# Interface mutations in a minibinder against Halomonas TusB

The starting design is an 81-residue minibinder that sets a short strand and two helices against the tRNA 5-methylaminomethyl-2-thiouridine synthase subunit TusB from Halomonas. All structures and binding outcomes here come from computation, with none measured experimentally.

Target sequence: MKLHILNRSPASSQVPAQALSAMGPEDRLLLIEDGVQGALPALIHHYAAIPGRLYALREDLVARGLIGRCDGTVQVVDVDGFVTLTEEAEQTLSWY

Starting design: SEELVALLKRPLEPYNSRMSKADKRRLRRLVREFREKGLDGLSESSIRQMIELVEKYPGVAQLIFASLLVQWEARQAAASQ

Computed backbone of the complex, before any changes:
């Protein structure tokens, strides 16, 4: 399993689509920085292909006033959860 | 600790890496120490190990430690009020 880390919003970049096309069937996607916008109900449809494998960093949601506004299918993780995702991954790839 | 802060505030760059099991354990330990003690409580040895991990894994370790720094800075600002 690979961990993909993405800091771009699908509202303003094609990089999220590039990350999705590179993901294997068990790979996980972690949204960071402005990329956490993709966790909102208006944008979650961009990630319909990876149900149960989409994560968003809590710290970045809080910093942007988005905590509590994520679609229910998104797994919100804090820094400890981020470390766990890294520990479980064979390889980490960034999409910035 | 100024060197560490400067390193953590650099722009993230694209990368692809495999972190060793030993470095994953070190990462977990350093994260725990930072959360418990804050930036000002880190030993010199821990600061050096964090710098080494960021240099070795610039996207992952930098991001994780930068997130801790932002949280700590927010707590310091609130405590000053």
């Amino acid at each position: 399993m690979k961990l993909h880390i993405l800091n771009r919003s699908p509202a303003s970049s094609q990089v999220p689509a590039q990350a999705l096309s590179a993901m294997g069937p068990e790979d996980r996607l972690l949204l960071i920085e402005d990329g956490v916008q993709g966790a909102l109900p208006a944008l979650i449809h961009h990630y319909a292909a990876i149900p149960g494998r989409l994560y968003a960093l809590r710290e970045d949601l809080v910093a942007r006033g988005l905590i509590g506004r994520c679609d229910g299918t998104v797994q919100v993780v804090d820094v400890d959860g981020f470390v766990t995702l890294t520990e479980e991954a064979e390889q980490t790839l960034s999409w910035y | 600790s100024e060197e560490l802060v400067a390193l953590l505030k650099r722009p993230l760059e694209p990368y692809n890496s495999r972190m060793s099991k030993a470095d994953k354990r070190r990462l977990r330990r350093l994260v725990r120490e930072f959360r418990e003690k804050g930036l000002d409580g880190l030993s010199e040895s821990s600061i050096r190990q964090m710098i080494e991990l960021v240099e070795k894994y610039p996207g992952v370790a930098q991001l994780i430690f930068a997130s801790l720094l932002v949280q700590w800075e927010a707590r310091q600002a609130a405590a000053s009020q």

The binder's strand, Tyr15 to Ser17, pairs with the target's backbone at Thr92 and Ser94. From binder helix 2, Lys24, Arg28, Val31 and Arg35 meet a target helix bearing Asp80, Val83 and Glu87. Binder helix 4 lays Leu63, Ile64 and Leu68 over a hydrophobic patch formed by target Ile5, Ile32, Val79, Phe82 and Val83. Each step mutates the best binder so far, called the reference.

Step 1. Leucine 12 to valine, lysine 24 to histidine and valine 31 to phenylalanine together rank worse than the start. The shorter His24 hydrogen-bonds to the backbone of target Thr86, giving up lysine's bonds to Glu87 and Ala89. Phe31 spreads onto target Val79 and Asp80, while binder Arg35 stops resting against Asp80.

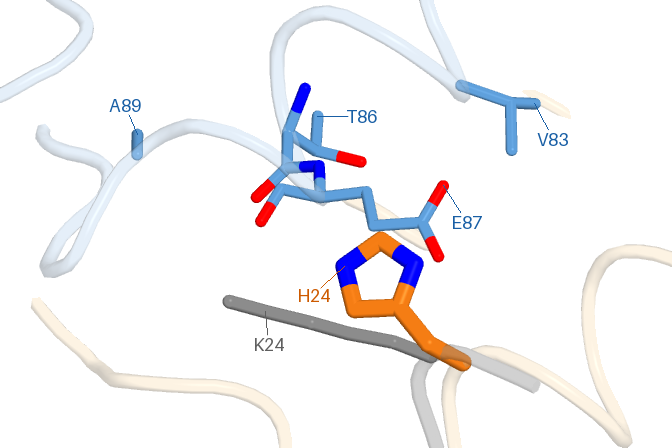
Lysine 24 to histidine near target Thr86, Glu87 and Ala89, with the old side chain gray, the new one orange and target residues blue. Only one of the repeated predictions is pictured each time, with dashes for its possible hydrogen bonds; the text counts only contacts that most of the models share.

Step 2. Serine 17 to aspartate, arginine 35 to glutamate and valine 70 to lysine rank better and become the reference. Asp17 keeps the backbone pairing with target Thr92, Lys70 finds no steady partner, and binder Val60 gains contact with target Thr86. Glu35 trades a salt bridge with target Asp80 for a close like charge, so the contacts do not readily explain the gain.

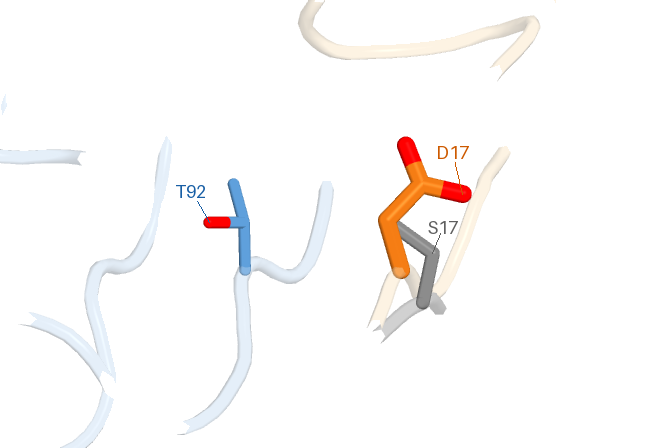
Serine 17 to aspartate beside target Thr92.

Step 3. Glutamate 13 to methionine, lysine 24 to tyrosine and arginine 28 to lysine are computed to be unfavorable. Arg28 forms salt bridges with target Asp80 and Glu87 and hydrogen-bonds to Thr84 and the Asp80 backbone. Lys28 keeps only the packing against target Val83, suggesting that charge alone cannot replace arginine's branched head. Tyr24 also loses lysine's bonds to the target backbone.

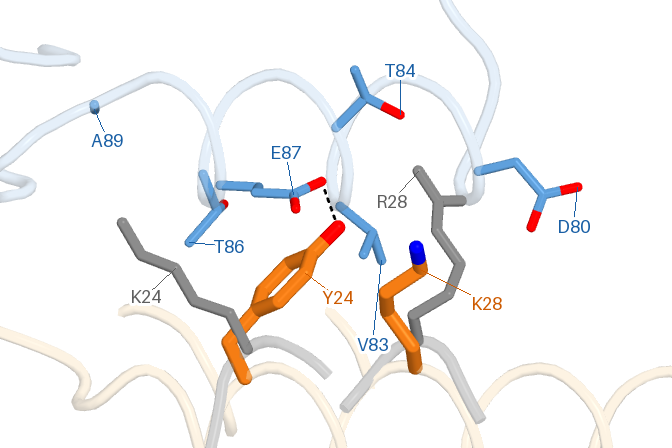
Lysine 24 to tyrosine and arginine 28 to lysine, facing target Asp80, Val83 and Glu87.

Step 4. With arginine 28 to leucine, glutamate 35 to aspartate and valine 60 to alanine, the design ranks far worse. It cannot be placed reliably on the target, so its contacts are unknown. Leucine cannot supply arginine's polar bonds, and alanine offers less surface to target Thr86.

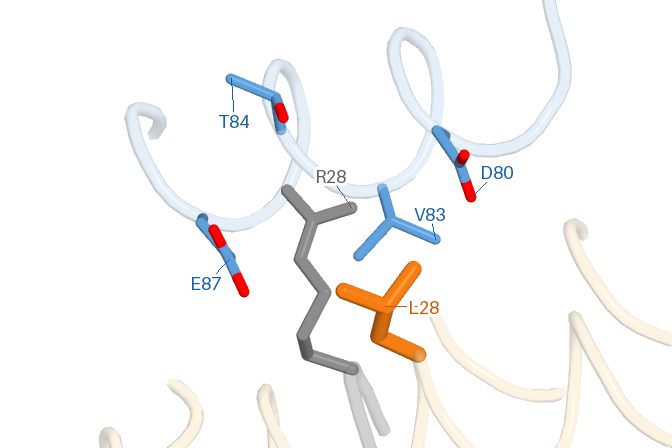
Arginine 28 to leucine, with target Asp80, Val83, Thr84 and Glu87.

Step 5. Leucine 27 to isoleucine, arginine 28 to tryptophan and serine 67 to methionine are computed to be strongly unfavorable. Met67 adds packing against target Leu57, Val79 and Phe82, but Trp28 retains only target Val83. The added hydrophobic contact apparently cannot offset the lost polar network and the reduced packing of binder Tyr15 and Val31.

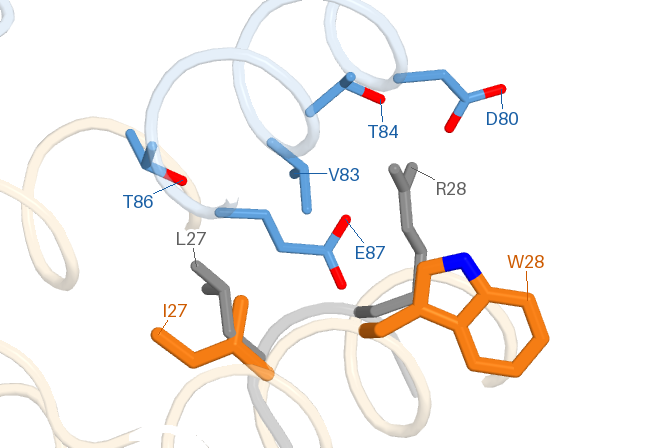
Arginine 28 to tryptophan and leucine 27 to isoleucine near target Asp80, Val83 and Thr86.

Step 6. Leucine 12 to arginine with arginine 18 to asparagine ranks about the same, and the reference stands. Arg12 stays against target Tyr96 and, along with binder Lys70, gains a salt bridge to target Glu33. Asn18 loses the hydrogen bond to target Gln91, so the two loop changes may cancel.

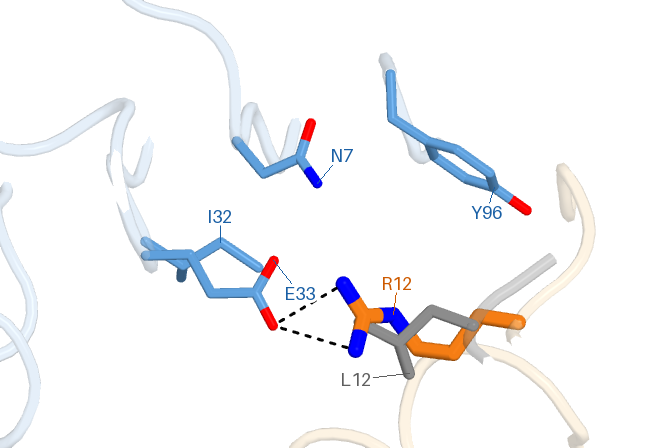
Leucine 12 to arginine near target Glu33 and Tyr96.

Step 7. Leucine 12 to glutamate and arginine 28 to asparagine rank far worse. Short, neutral Asn28 touches target Val83 but makes none of arginine's polar bonds. Glu12 exchanges packing on target Tyr96 for a backbone hydrogen bond, and the binder's strand loses contacts with target Leu93 and Ser94.

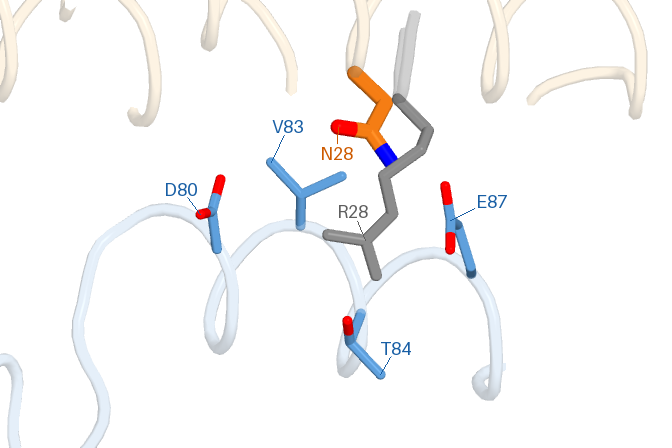
Arginine 28 to asparagine opposite target Asp80, Val83 and Glu87.

Step 8. Pairing leucine 27 to methionine with arginine 28 to tryptophan is computed to be strongly unfavorable. Position 27 only grazes the target before and after. Trp28 lies against target Asp80, Val83 and Thr84 and hydrogen-bonds to Glu87, but its uncharged ring forms no salt bridges, which is the likely cost.

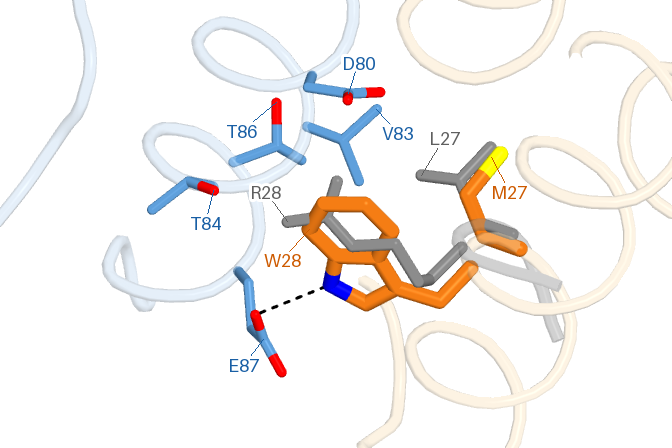
Arginine 28 to tryptophan and leucine 27 to methionine, with target Val83, Thr84 and Glu87.

Step 9. Arginine 18 to leucine plus arginine 28 to tyrosine ranks far worse, and no dependable complex is predicted. The arginines bond to target Gln91 and to the acidic Asp80 and Glu87, respectively, and their loss plausibly leaves the binder poorly anchored.

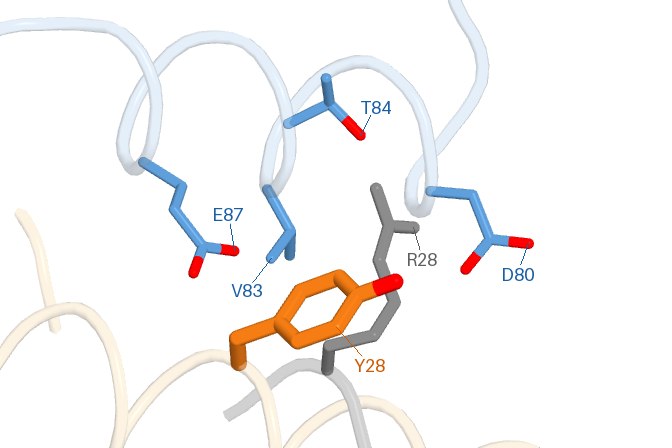
Arginine 28 to tyrosine, with target Asp80, Thr84 and Glu87.

Step 10. Asparagine 16 to histidine and leucine 68 to phenylalanine are computed to be strongly unfavorable. His16 keeps target Leu93 but loses Gln91, while Phe68 meets target Val79 as leucine does. Binder Arg18 and Arg28 also lose hydrogen bonding, suggesting that one or both rings disturb the wider fit.

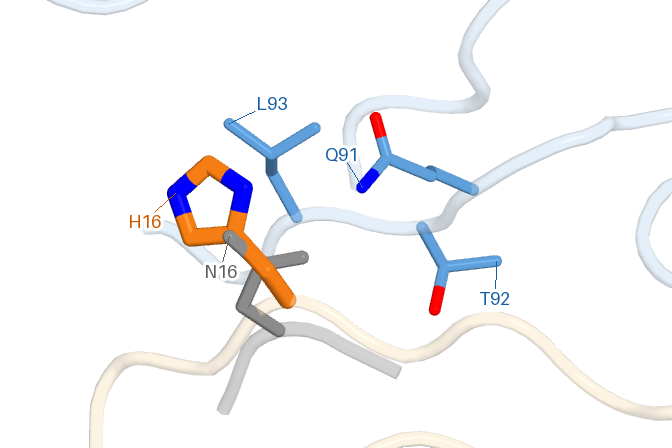
Asparagine 16 to histidine beside target Gln91, Thr92 and Leu93.

Step 11. Glutamate 13 to isoleucine, aspartate 17 to arginine and arginine 28 to methionine rank far worse. The binder's placement is too uncertain to read contacts from. Methionine cannot form salt bridges with target Asp80 and Glu87, though the charge reversal in the binder's strand may also contribute.

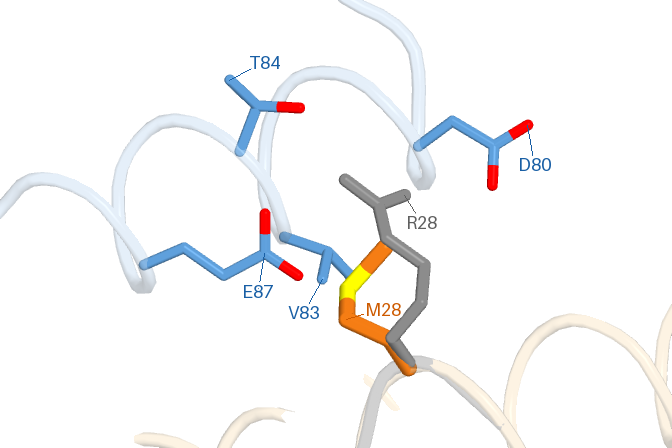
Arginine 28 to methionine, overlaid on the earlier design's pose near target Asp80 and Glu87.

Step 12. Leucine 12 to lysine, arginine 18 to methionine and valine 31 to serine are computed to be roughly neutral and are not kept. Binder Lys12 and Lys70 gain salt bridges to target Glu33. In possible compensation, Met18 touches target Gln91 without a hydrogen bond, and Ser31 scarcely reaches target Val83.

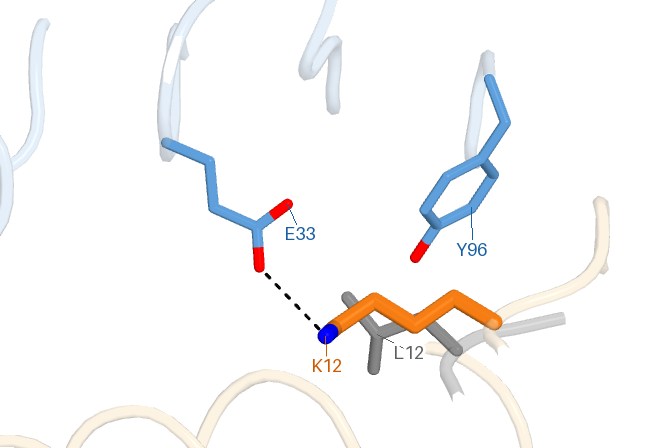
Leucine 12 to lysine beside target Glu33 and Tyr96.

Step 13. Aspartate 17 to threonine with leucine 63 to alanine ranks far better and becomes the reference. Thr17 preserves the strand pairing, while Ala63 gives up target Ile5 and Ile32 but keeps Phe82. Binder Met19 and Leu27 now pack against target Thr86 and Val83, respectively, and the backbone of binder Gly59 bonds to target Tyr96. The smaller side chain may let the helices settle closer, although binder Tyr15 and Asn16 lose some contacts.

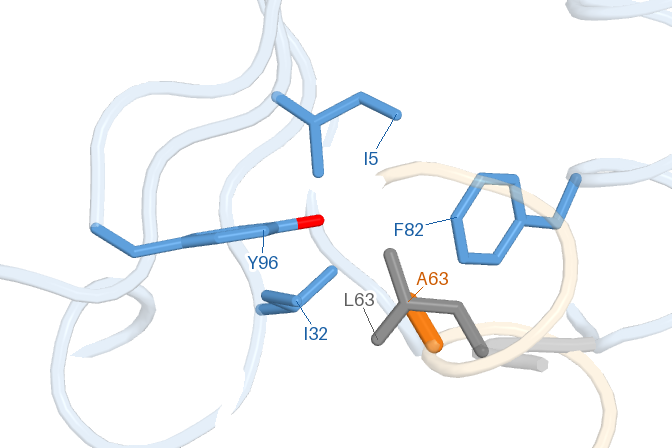
Leucine 63 to alanine among target Ile5, Ile32, Phe82 and Tyr96.

Step 14. Valine 31 to leucine and lysine 70 to arginine rank far worse. Leu31 shifts from target Val83 to Val79. Arg70 keeps the reference's salt bridge to target Glu33 and adds Asp60, but approaches the positive target Arg64. Pairing with target Ser94 passes from binder Tyr15 to Pro14, suggesting a slipped strand.

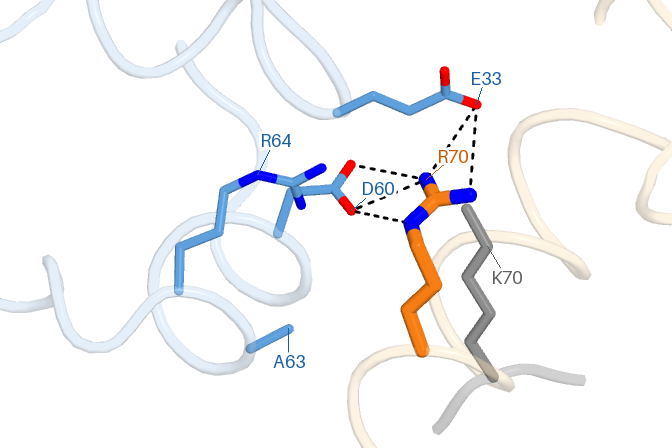
Lysine 70 to arginine near target Glu33, Asp60 and Arg64.

Step 15. Proline 14 to leucine with lysine 24 to histidine is computed to be unfavorable. Position 14 remains peripheral. As in step 1, His24 bonds to the backbone of target Thr86 in place of Glu87 and Ala89. Binder Met19 and Val31 also lose packing, and these losses seem to outweigh contacts regained along the strand.

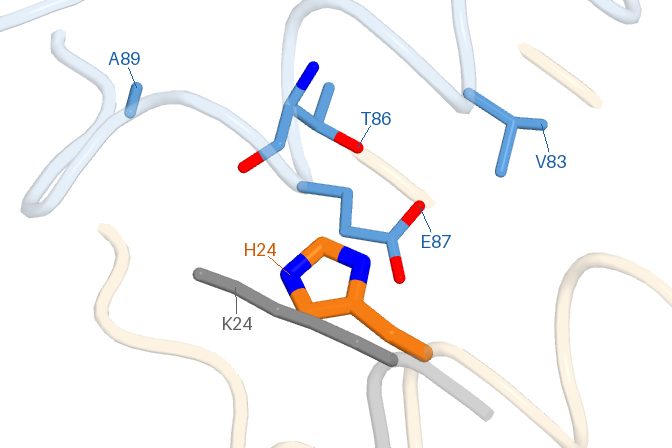
Lysine 24 to histidine, with target Val83, Thr86, Glu87 and Ala89.

Step 16. Asparagine 16 to valine and threonine 17 to aspartate are computed to be favorable, and both are carried forward. Asn16 no longer hydrogen-bonds to target Gln91 in the reference, so valine, a good strand former, plausibly sacrifices little while packing against both Gln91 and Leu93. Asp17 keeps the backbone pairing with target Thr92, which binder Val60 now touches too.

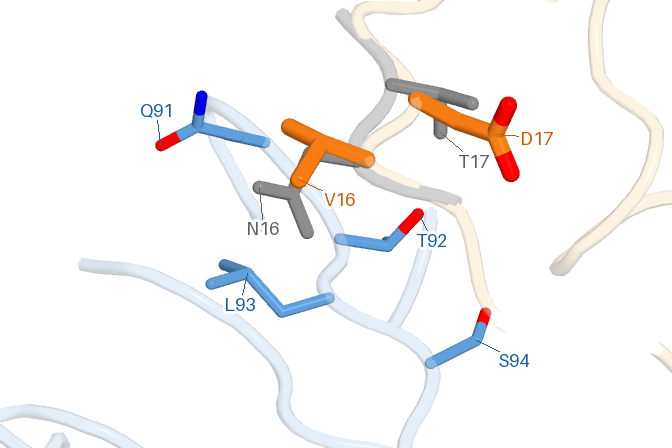
Asparagine 16 to valine and threonine 17 to aspartate along target Gln91 to Ser94.

Step 17. Leucine 12 to methionine, glycine 59 to alanine and leucine 68 to phenylalanine rank far worse. Met12 and Phe68 keep their partners, but Ala59 loses the backbone bond to target Tyr96, perhaps because its methyl prevents close approach. As in step 10, Phe68 accompanies loss of binder Arg28's bond to the target Asp80 backbone.

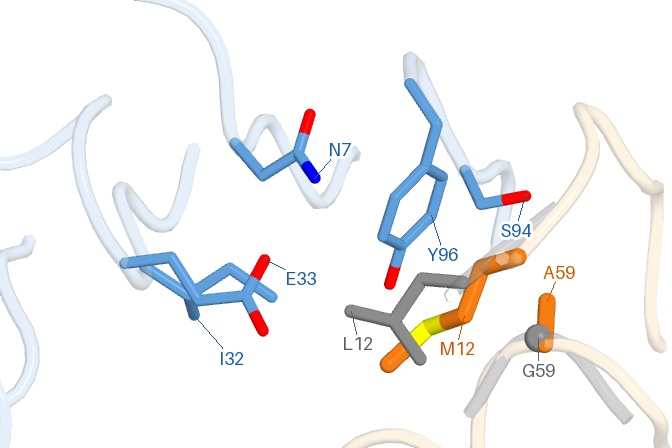
Leucine 12 to methionine and glycine 59 to alanine near target Ser94 and Tyr96.

Step 18. Lysine 24 to leucine, valine 60 to methionine and leucine 68 to phenylalanine are computed to be strongly unfavorable, with no trustworthy placement. Leucine cannot reproduce lysine's hydrogen bonds, and methionine may crowd the space where Val60 meets target Ile5, Thr86 and Thr92.

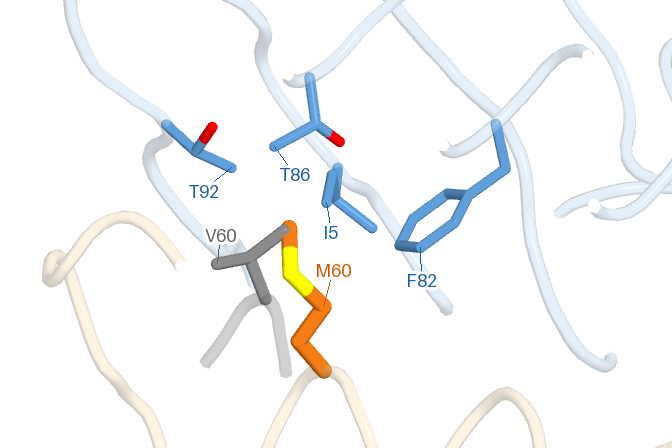
Valine 60 to methionine, with target Ile5, Phe82, Thr86 and Thr92.

Step 19. Proline 14 to alanine with aspartate 17 to phenylalanine ranks far worse. Ala14 stays at the rim, and Phe17 keeps the backbone bond to target Thr92 while adding packing there. These contacts do not explain the drop, though losing proline may loosen the loop.

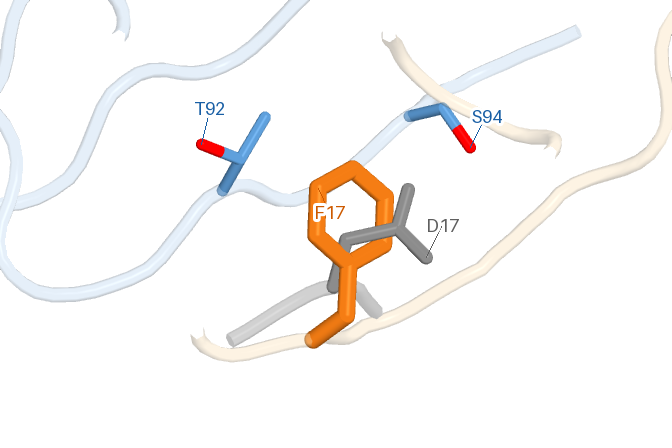
Aspartate 17 to phenylalanine beside target Thr92 and Ser94.

The best design is that of step 16, which ranks far better than the start and has a confidently predicted interface. It differs from the start by Val16, Asp17, Glu35, Ala63 and Lys70.

Final design: SEELVALLKRPLEPYVDRMSKADKRRLRRLVREFEEKGLDGLSESSIRQMIELVEKYPGVAQAIFASLLKQWEARQAAASQ

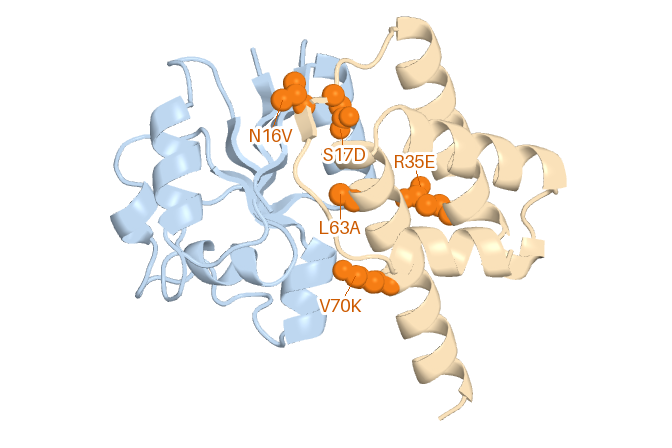
The final complex, with the target pale blue, the binder pale orange and side chains that differ from the start as orange spheres.

The predictions favor a binder that combines strand pairing, basic side chains and compact hydrophobic packing, although no step isolates a single mutation. The clearest preference is arginine at binder position 28, spanning target Asp80, Thr84 and Glu87: every variant lacking it ranks worse, usually far worse. Lysine is favored at 24, where it reaches the target backbone at Glu87 and Ala89. The strand should hold its pairing with target Thr92 and Ser94, with valine at 16 and aspartate or threonine at 17.

On binder helix 4, the predictions favor small residues at Gly59, Val60 and Ala63 and leucine at 68, with Ile64 covering target Phe82 and Val83 and Lys70 facing target Glu33. Binder loop positions 12 and 18 appear more tolerant. The changes to avoid, on these predictions, are replacing Arg28 or Lys24, enlarging Val31, and adding bulk at 59, 60 or 68.